Biochemist: This site on a bacterial SocA family protein mixes acidic side chains with tryptophans and prolines. How can a two-helix minibinder satisfy the charges while covering the greasy rings?

The target is: MTPTPNSPPYPALTIARWFVAWAEAQQADLSNLKLQKLLYYAQGYWLAKTGGPLFNGPIQAWTHGPVVPEVYHHFKAFGSSDLALGDDPFDWPEVADAPTQLLIEIWEKLGSLAAWRLRDMTHDEPPWQEHFVPDVKDLEIPHDALKRHFGALLSVG

The starting binder is: MTKKKKERLKKRIAKTLADIEAYMKKLIVELESENFDAKIYSSQKKVLDFLEKYFERLLKRLAKN

Modelled complex:
């Protein structure tokens, strides 16, 4: 019997663990910093395409770009090292087909970029620029800001 | 490898095989769908290909230990 996958929104760690497991399959390096940027792009594009979030929890504007705090802290023990799931394998049917398609597309477009490159890209985009204030920590990037930015990127020119 | 680690590896191999079966069924369902979506099918195939490679790696690990 094929398990019925849940539908969005997922726990943020579910999507994070998807990327970590997928990076292992691609034999690619994936740091915590890079993971945060991929989560930001995945959430943004999903919000723009569907109107609802891909995963629960806020994305905050930090000095080095957007961060999903729950995920960041979950993997903080790795420091700057590449992430791994170890003996806790990902349950691939857990994420439905349409979200999985987006995650694969995000990885194909962005997964080969270095973490610092992705950070610089987010620094040049309105969602981070409009919500990062020096000396004001943990400002949330609202879903509407993500929808506007990523919706503009999806419009047919 | 310890006996407990070997048993955990065997369980992971079985789970991976179950996920392969699930994705093979997904491919058939999509092929038979009234609204066939080539991008969905391609993504399902990519997951299946990943699972098959992972399964092989797990089998090699079991054989070495």
């Amino acid at each position: 019997m094929t398990p019925t996958p849940n539908s969005p929104p997922y726990p943020a760690l579910t999507i994070a663990r998807w990327f970590v497991a997928w990076a292992e399959a691609q034999q690619a390096d994936l740091s915590n910093l890079k993971l945060q940027k991929l989560l930001y792009y995945a959430q943004g594009y999903w919000l723009a395409k569907t109107g609802g979030p891909l995963f629960n929890g806020p994305i905050q504007a930090w000095t080095h770009g957007p961060v999903v705090p729950e995920v960041y802290h979950h993997f903080k023990a790795f420091g700057s090292s590449d992430l791994a799931l170890g003996d806790d394998p990902f349950d691939w049917p857990e994420v439905a087909d349409a979200p999985t398609q987006l995650l694969i597309e995000i990885w194909e477009k962005l997964g080969s970029l270095a973490a610092w490159r992705l950070r610089d890209m987010t620094h040049d985009e309105p969602p981070w620029q409009e919500h990062f204030v020096p000396d004001v920590k943990d400002l949330e990037i609202p879903h509407d800001a993500l929808k506007r930015h990523f919706g503009a990127l999806l419009s047919v020119g | 490898m310890t006996k407990k680690k070997k048993e955990r590896l065997k369980k992971r191999i079985a789970k991976t095989l179950a996920d392969i079966e699930a994705y093979m069924k997904k491919l058939i369902v999509e092929l038979e769908s009234e609204n066939f979506d080539a991008k969905i099918y391609s993504s399902q195939k990519k997951v299946l290909d990943f699972l098959e490679k992972y399964f092989e790696r797990l089998l090699k690990r079991l054989a070495k230990n």

Structural biologist: We can compare trials with the parent sequence, the best design so far. Every structure and binding outcome here is predicted, not measured.

Biochemist: Take S43D, F50Q and L51A, in the binder's second helix.

Structural biologist: S43 touches target Q101, F50 covers target W22, A25 and W92, and L51 also meets W92. The trial is expected to reduce affinity, and yields no reliable pose. Stripping hydrophobic cover from the tryptophans may contribute.

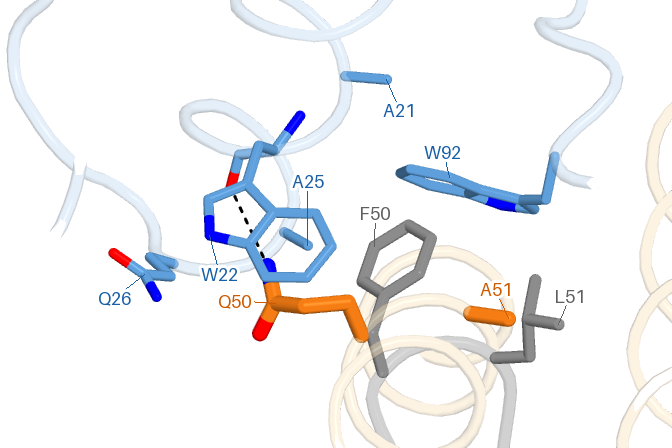
F50Q and L51A near target W22, A25 and W92, with old side chains gray, new ones orange and target residues blue. These views use one predicted model apiece and draw its polar contacts as dashes; a bond that most other predictions lack is treated as absent in the text.

Biochemist: What about D19Y, in the first helix, with K39L and F50V?

Structural biologist: D19 touches target P93, close to the like charge of D91. K39 grazes target Q101 and E105, and F50 covers the tryptophans. This is expected to enhance affinity greatly, and becomes the parent sequence. Y19 hydrogen-bonds to target D91 and lies against W92 and P93, L39 skims Q101, and V50 meets W22 and Q26. Binder R57 gains a hydrogen bond to the target's E24 backbone. Relieving repulsion plausibly helps, though no replacement is tested alone.

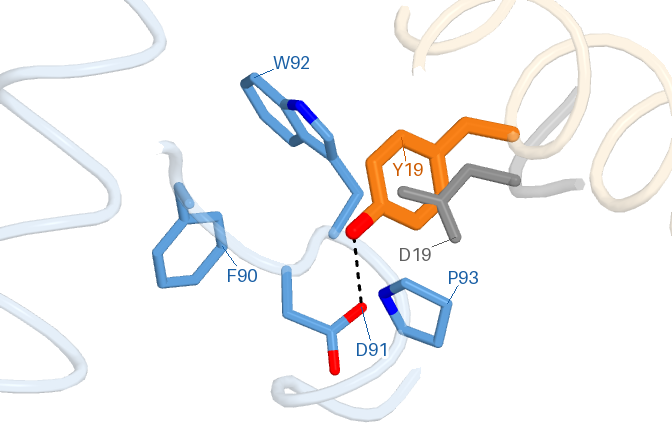
D19Y beside target D91, W92 and P93.

Biochemist: And Q44H?

Structural biologist: Q44 hydrogen-bonds to target D97. Predicted affinity is about unchanged, so the parent sequence stays. Histidine keeps the contact without the hydrogen bond, suggesting that bond is dispensable.

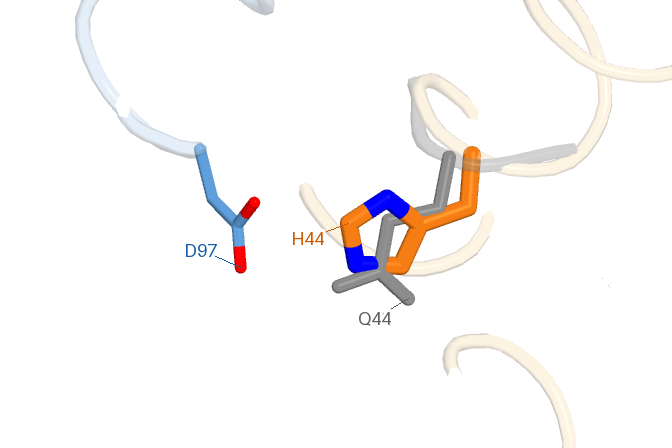
Q44H beside target D97.

Biochemist: How do R8M, L39V and L51K fare?

Structural biologist: R8 forms a salt bridge with target D87, L39 skims Q101, and L51 touches W92. They are expected to reduce affinity sharply. M8 meets target D88 and P89, V39 touches Q101, and K51 lies against W92, while binder Y19 loses its hydrogen bond. Putting a charge where leucine covered tryptophan may be costly.

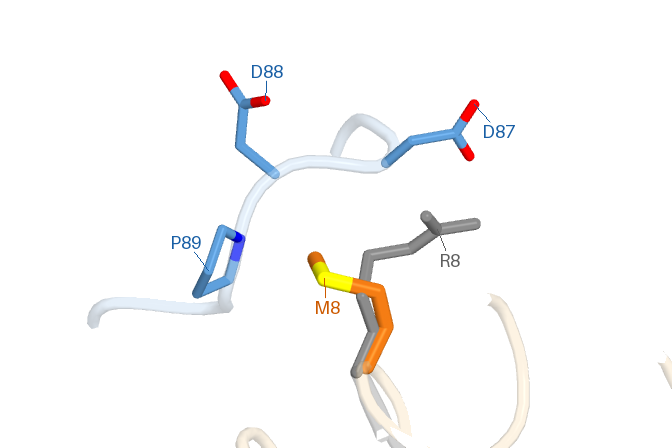
R8M near target D87, D88 and P89.

Biochemist: Suppose we take K26R, I40M and R57K.

Structural biologist: K26 pairs with target D97, I40 touches D97 and A98, and R57 hydrogen-bonds to the target backbone at E24 and A25. The set is expected to reduce affinity greatly. No dependable pose emerges, so contacts cannot explain why such conservative replacements matter.

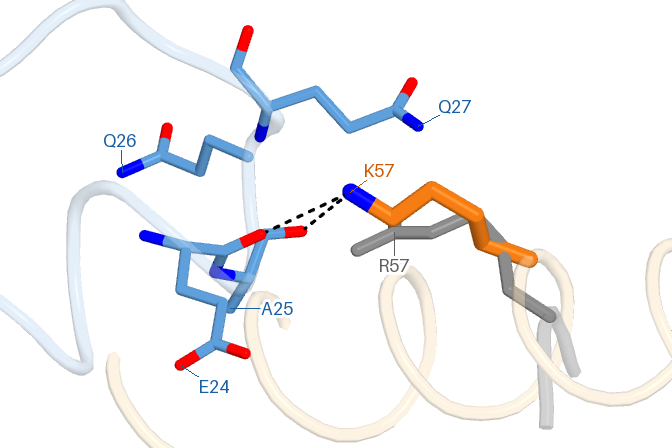
R57K near target E24, A25 and Q27.

Biochemist: What of I40L, Q44K and K46V?

Structural biologist: I40 and Q44 meet target D97, while K46 lies along I104 and pairs with E108. Together they are expected to reduce affinity severely. K44 gains a salt bridge to target D97 and V46 touches W22 and I104, but L40 loses A98 and the E108 pairing disappears. The new bridge apparently cannot offset the other changes.

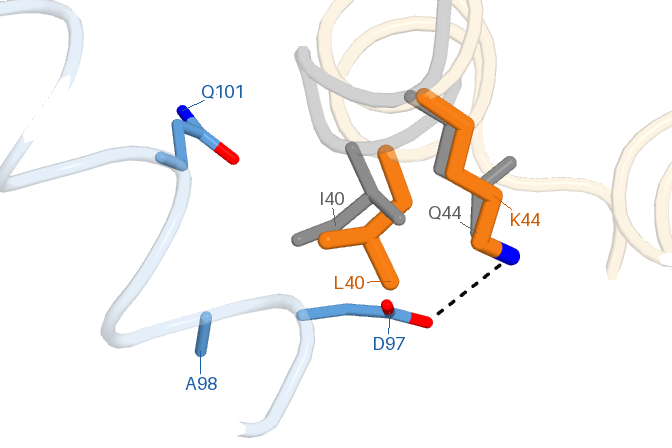
I40L and Q44K near target D97 and A98.

Biochemist: And K26R with K46S and V47I?

Structural biologist: The lysines pair with target D97 and E108, and V47 touches W22. Again, the trial is expected to reduce affinity greatly. R26 moves to target P93 and S46 only grazes W22 and I104, although I47 reaches W22, W92 and T100. Binder R8 also loses its salt bridge, so weaker charge pairing overall may be responsible.

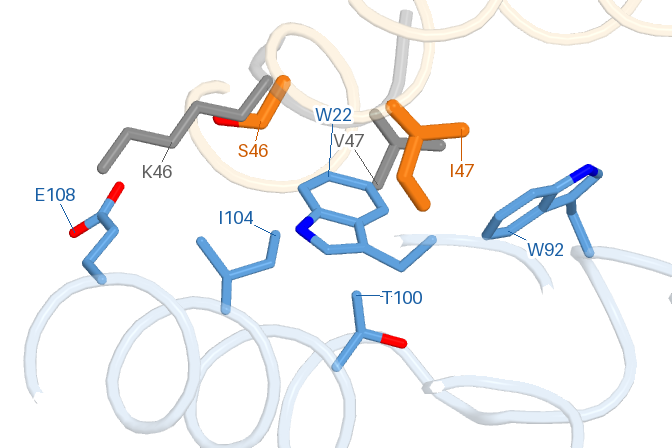
V47I and K46S near target W22, W92, I104 and E108.

Biochemist: Consider R8E, Q44R and K46T.

Structural biologist: The old residues engage target D87, D97 and E108, respectively. Affinity is expected to hold roughly steady, and the parent sequence stays. E8 faces the like charge of target D87, R44 pairs with D97 while binder K26 lets go, and T46 touches W22 and I104. The original salt bridges therefore seem negotiable, perhaps because the new contacts compensate.

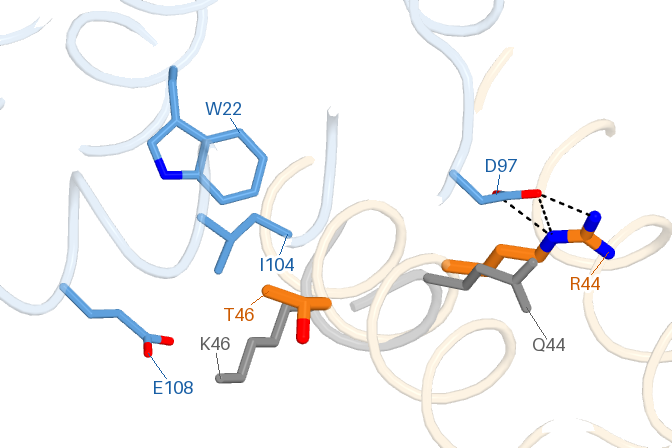
K46T and Q44R near target W22, D97, I104 and E108.

Biochemist: What happens with Y23N, V50L and R57F?

Structural biologist: Y23 hydrogen-bonds to the target's W92 backbone, V50 touches W22 and Q26, and R57 holds the E24 and A25 backbone. These replacements are expected to reduce affinity substantially. The pose shifts: N23 makes no lasting contact, L50 keeps valine's partners, and F57 merely rests against target E24. Lost backbone hydrogen bonds are a plausible cause.

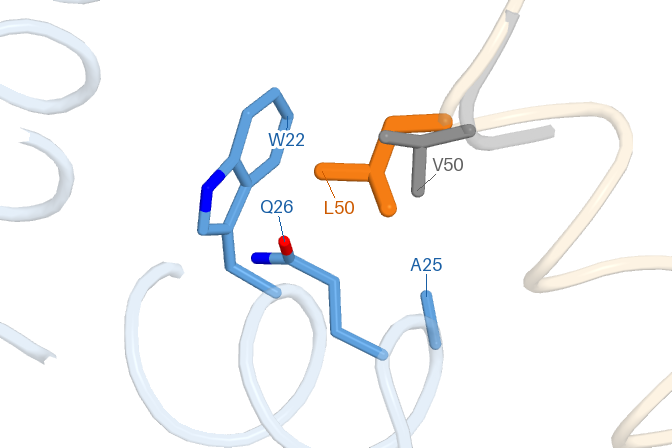
V50L near target W22 and Q26.

Biochemist: How about S43A, Q44F and R61K?

Structural biologist: S43 touches target Q101, Q44 bonds to D97, and R61 has no stable partner. The combination is expected to reduce affinity sharply, leaving the pose uncertain. Phenylalanine may suit the aspartate less than polar histidine or arginine does.

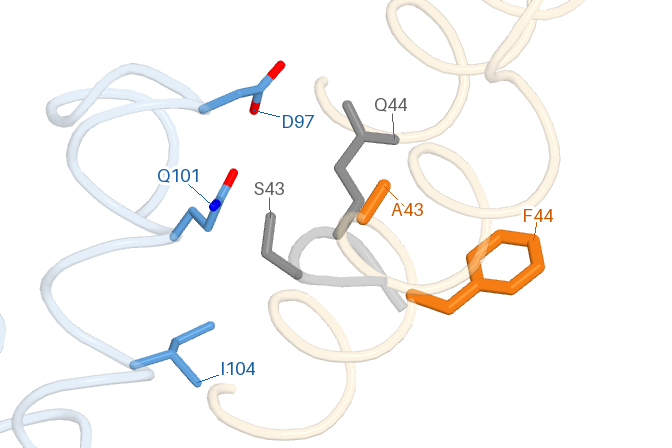
Q44F and S43A, overlaid on the parent sequence's pose, near target D97 and Q101.

Biochemist: Take K46Y, V47D and Y54D.

Structural biologist: K46 meets target I104 and E108, V47 touches W22, and Y54 touches A25. This is expected to reduce affinity greatly, and no pose can be trusted. Aspartates would presumably be costly to bury against these nonpolar residues.

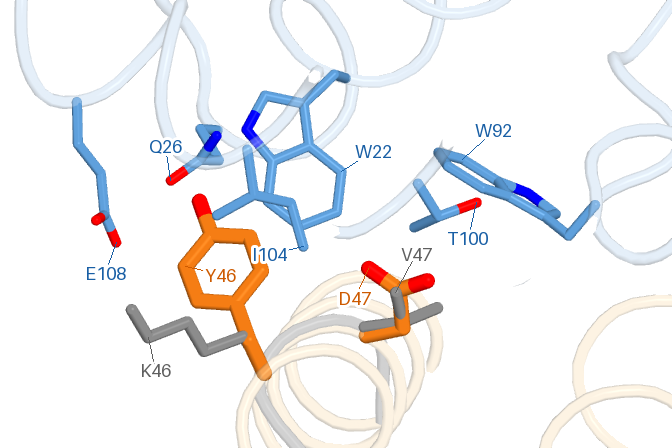
V47D and K46Y, overlaid on the parent sequence's pose, near target W22, I104 and E108.

Biochemist: And L39Y, K46R and V47P?

Structural biologist: L39 skims target Q101, K46 pairs with E108, and V47 touches W22. They are expected to reduce affinity steeply, with no convincing placement of the binder. Proline lacks a backbone NH and may disrupt the second helix.

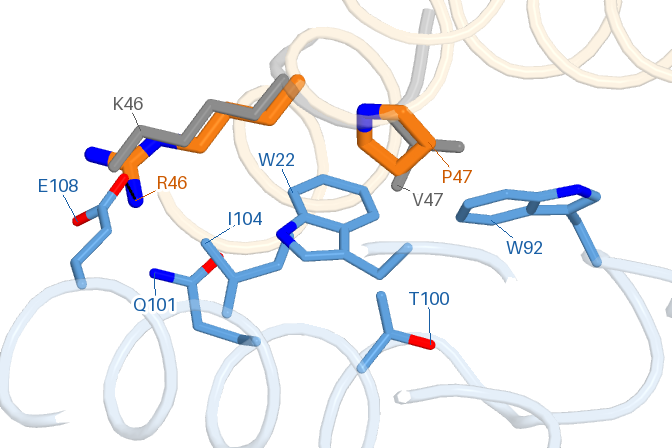
K46R and V47P near target W22, I104 and E108.

Biochemist: What does A22L do?

Structural biologist: Binder A22, in the first helix, has no consistent target contact. The replacement is expected to enhance affinity and joins the parent sequence. Leucine reaches target P93, probably covering a nonpolar ring that alanine is too short to meet.

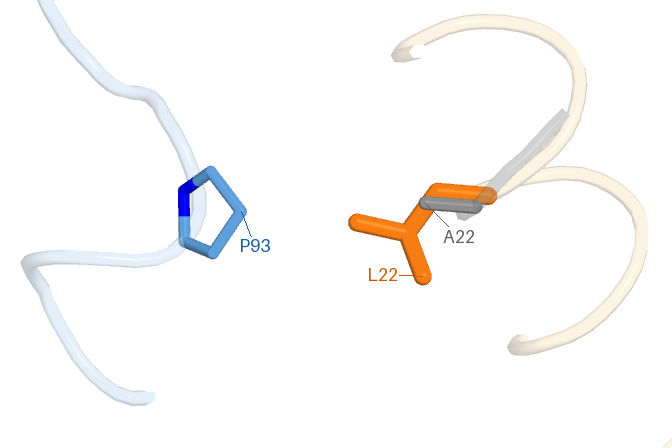
A22L beside target P93.

Biochemist: What about K46Y, V50H and Y54Q?

Structural biologist: K46 meets target I104 and E108, V50 touches W22 and Q26, and Y54 touches A25. The trio is expected to reduce affinity greatly and gives no reliable pose. Tyrosine may be too bulky at binder position 46, or histidine too polar at 50.

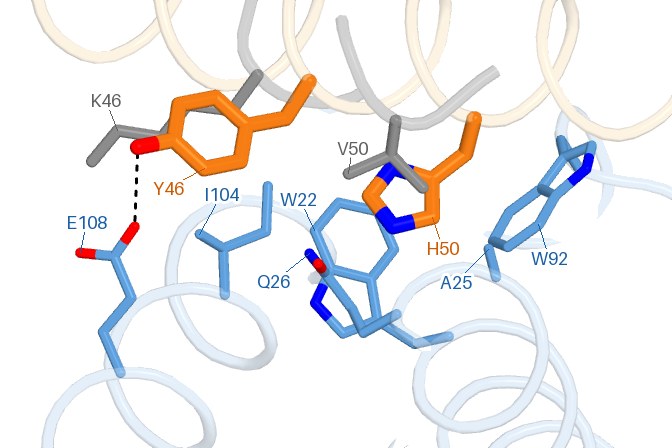
K46Y and V50H near target W22, Q26, I104 and E108.

Biochemist: Consider R8F, Y19H and Y54R.

Structural biologist: R8 pairs with target D87, Y19 bonds to D91, and Y54 touches A25. Little change in affinity is expected, so the parent sequence stands. F8 rests against target D87, H19 keeps contact with D91 and P93, and R54 touches W92 and hydrogen-bonds to the F90 backbone. Binder K15 pairs with target D91, so gains may balance losses.

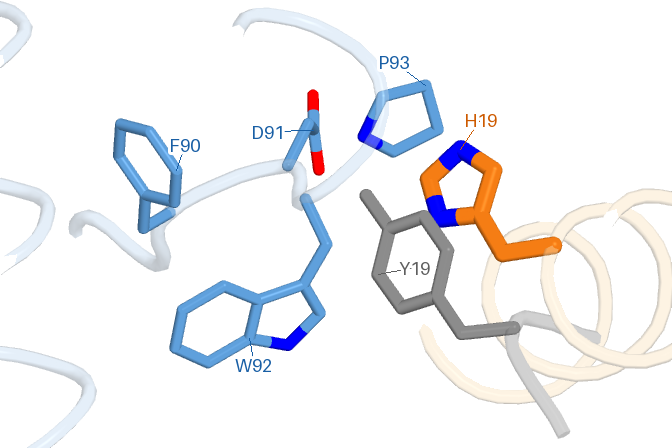
Y19H near target D91, W92 and P93.

Biochemist: And K26E, V47Y and Y54E?

Structural biologist: K26 pairs with target D97, V47 touches W22, and Y54 touches A25. The trial is expected to reduce affinity heavily. In a different pose, E26 faces target D97, E54 meets W92, and Y47 spreads across W22, W92, T100 and I104. Charge repulsion and added bulk may displace the binder.

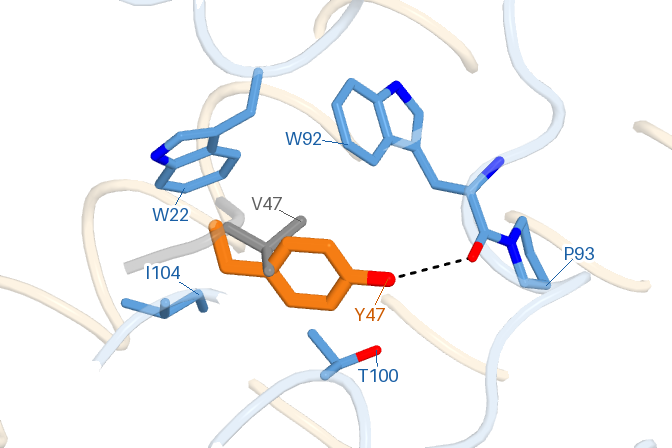
V47Y near target W22, W92, T100 and I104.

Biochemist: How do K15L, E30S and S43A fare?

Structural biologist: Binder K15 and E30 have no lasting partners, and S43 touches target Q101. The set is expected to enhance affinity and is carried forward. L15 meets target P89, A43 stays against Q101, and S30 remains unengaged, while binder R57 adds a hydrogen bond to target Q27. Covering another proline may help, as may removing a negative charge. S43A alone evidently does not explain its earlier trial's predicted loss.

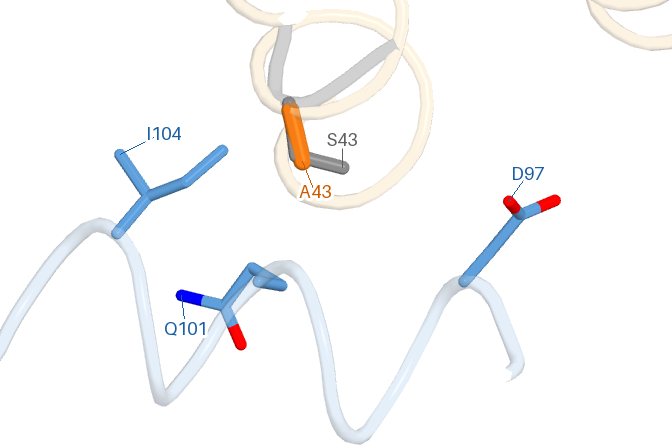
S43A near target Q101.

Biochemist: Which design is best overall?

Structural biologist: That one, which carries K15L, D19Y, A22L, E30S, K39L, S43A and F50V. Its interface is confidently modelled, and it is expected to bind far more tightly than the starting binder.

Its sequence is: MTKKKKERLKKRIALTLAYIELYMKKLIVSLESENFDALIYSAQKKVLDVLEKYFERLLKRLAKN

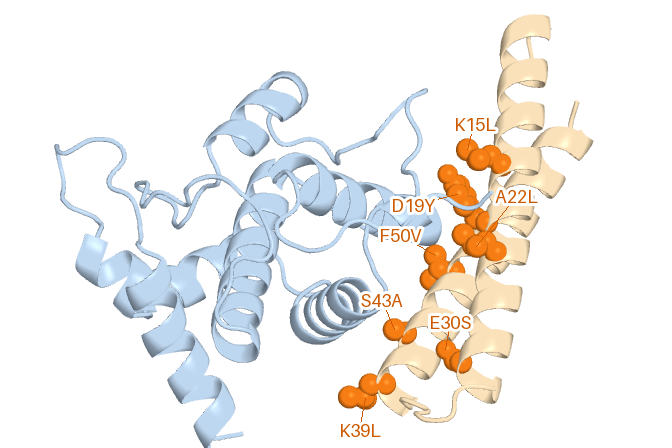
The final complex, with the target pale blue, the binder pale orange and side chains that differ from the start as orange spheres.

Biochemist: So what does this target want?

Structural biologist: The predictions favor leucines at binder positions 15 and 22 against target P89 and P93, and an uncharged ring at 19 beside D91. They favor valines at 47 and 50 against target W22, leucine at 51 against W92, and isoleucine at 40 near A98. Around these, they favor binder K26 and a polar residue at 44 near target D97, and R57 against the E24 and A25 backbone. The salt bridges from binder 8 and 46 look more flexible.

They disfavor acids at binder 19, 26, 43, 47 and 54, polar residues at 50 and 51, and proline or tyrosine at 47. Most of these preferences come from combined replacements, so the evidence for L22 is the most direct.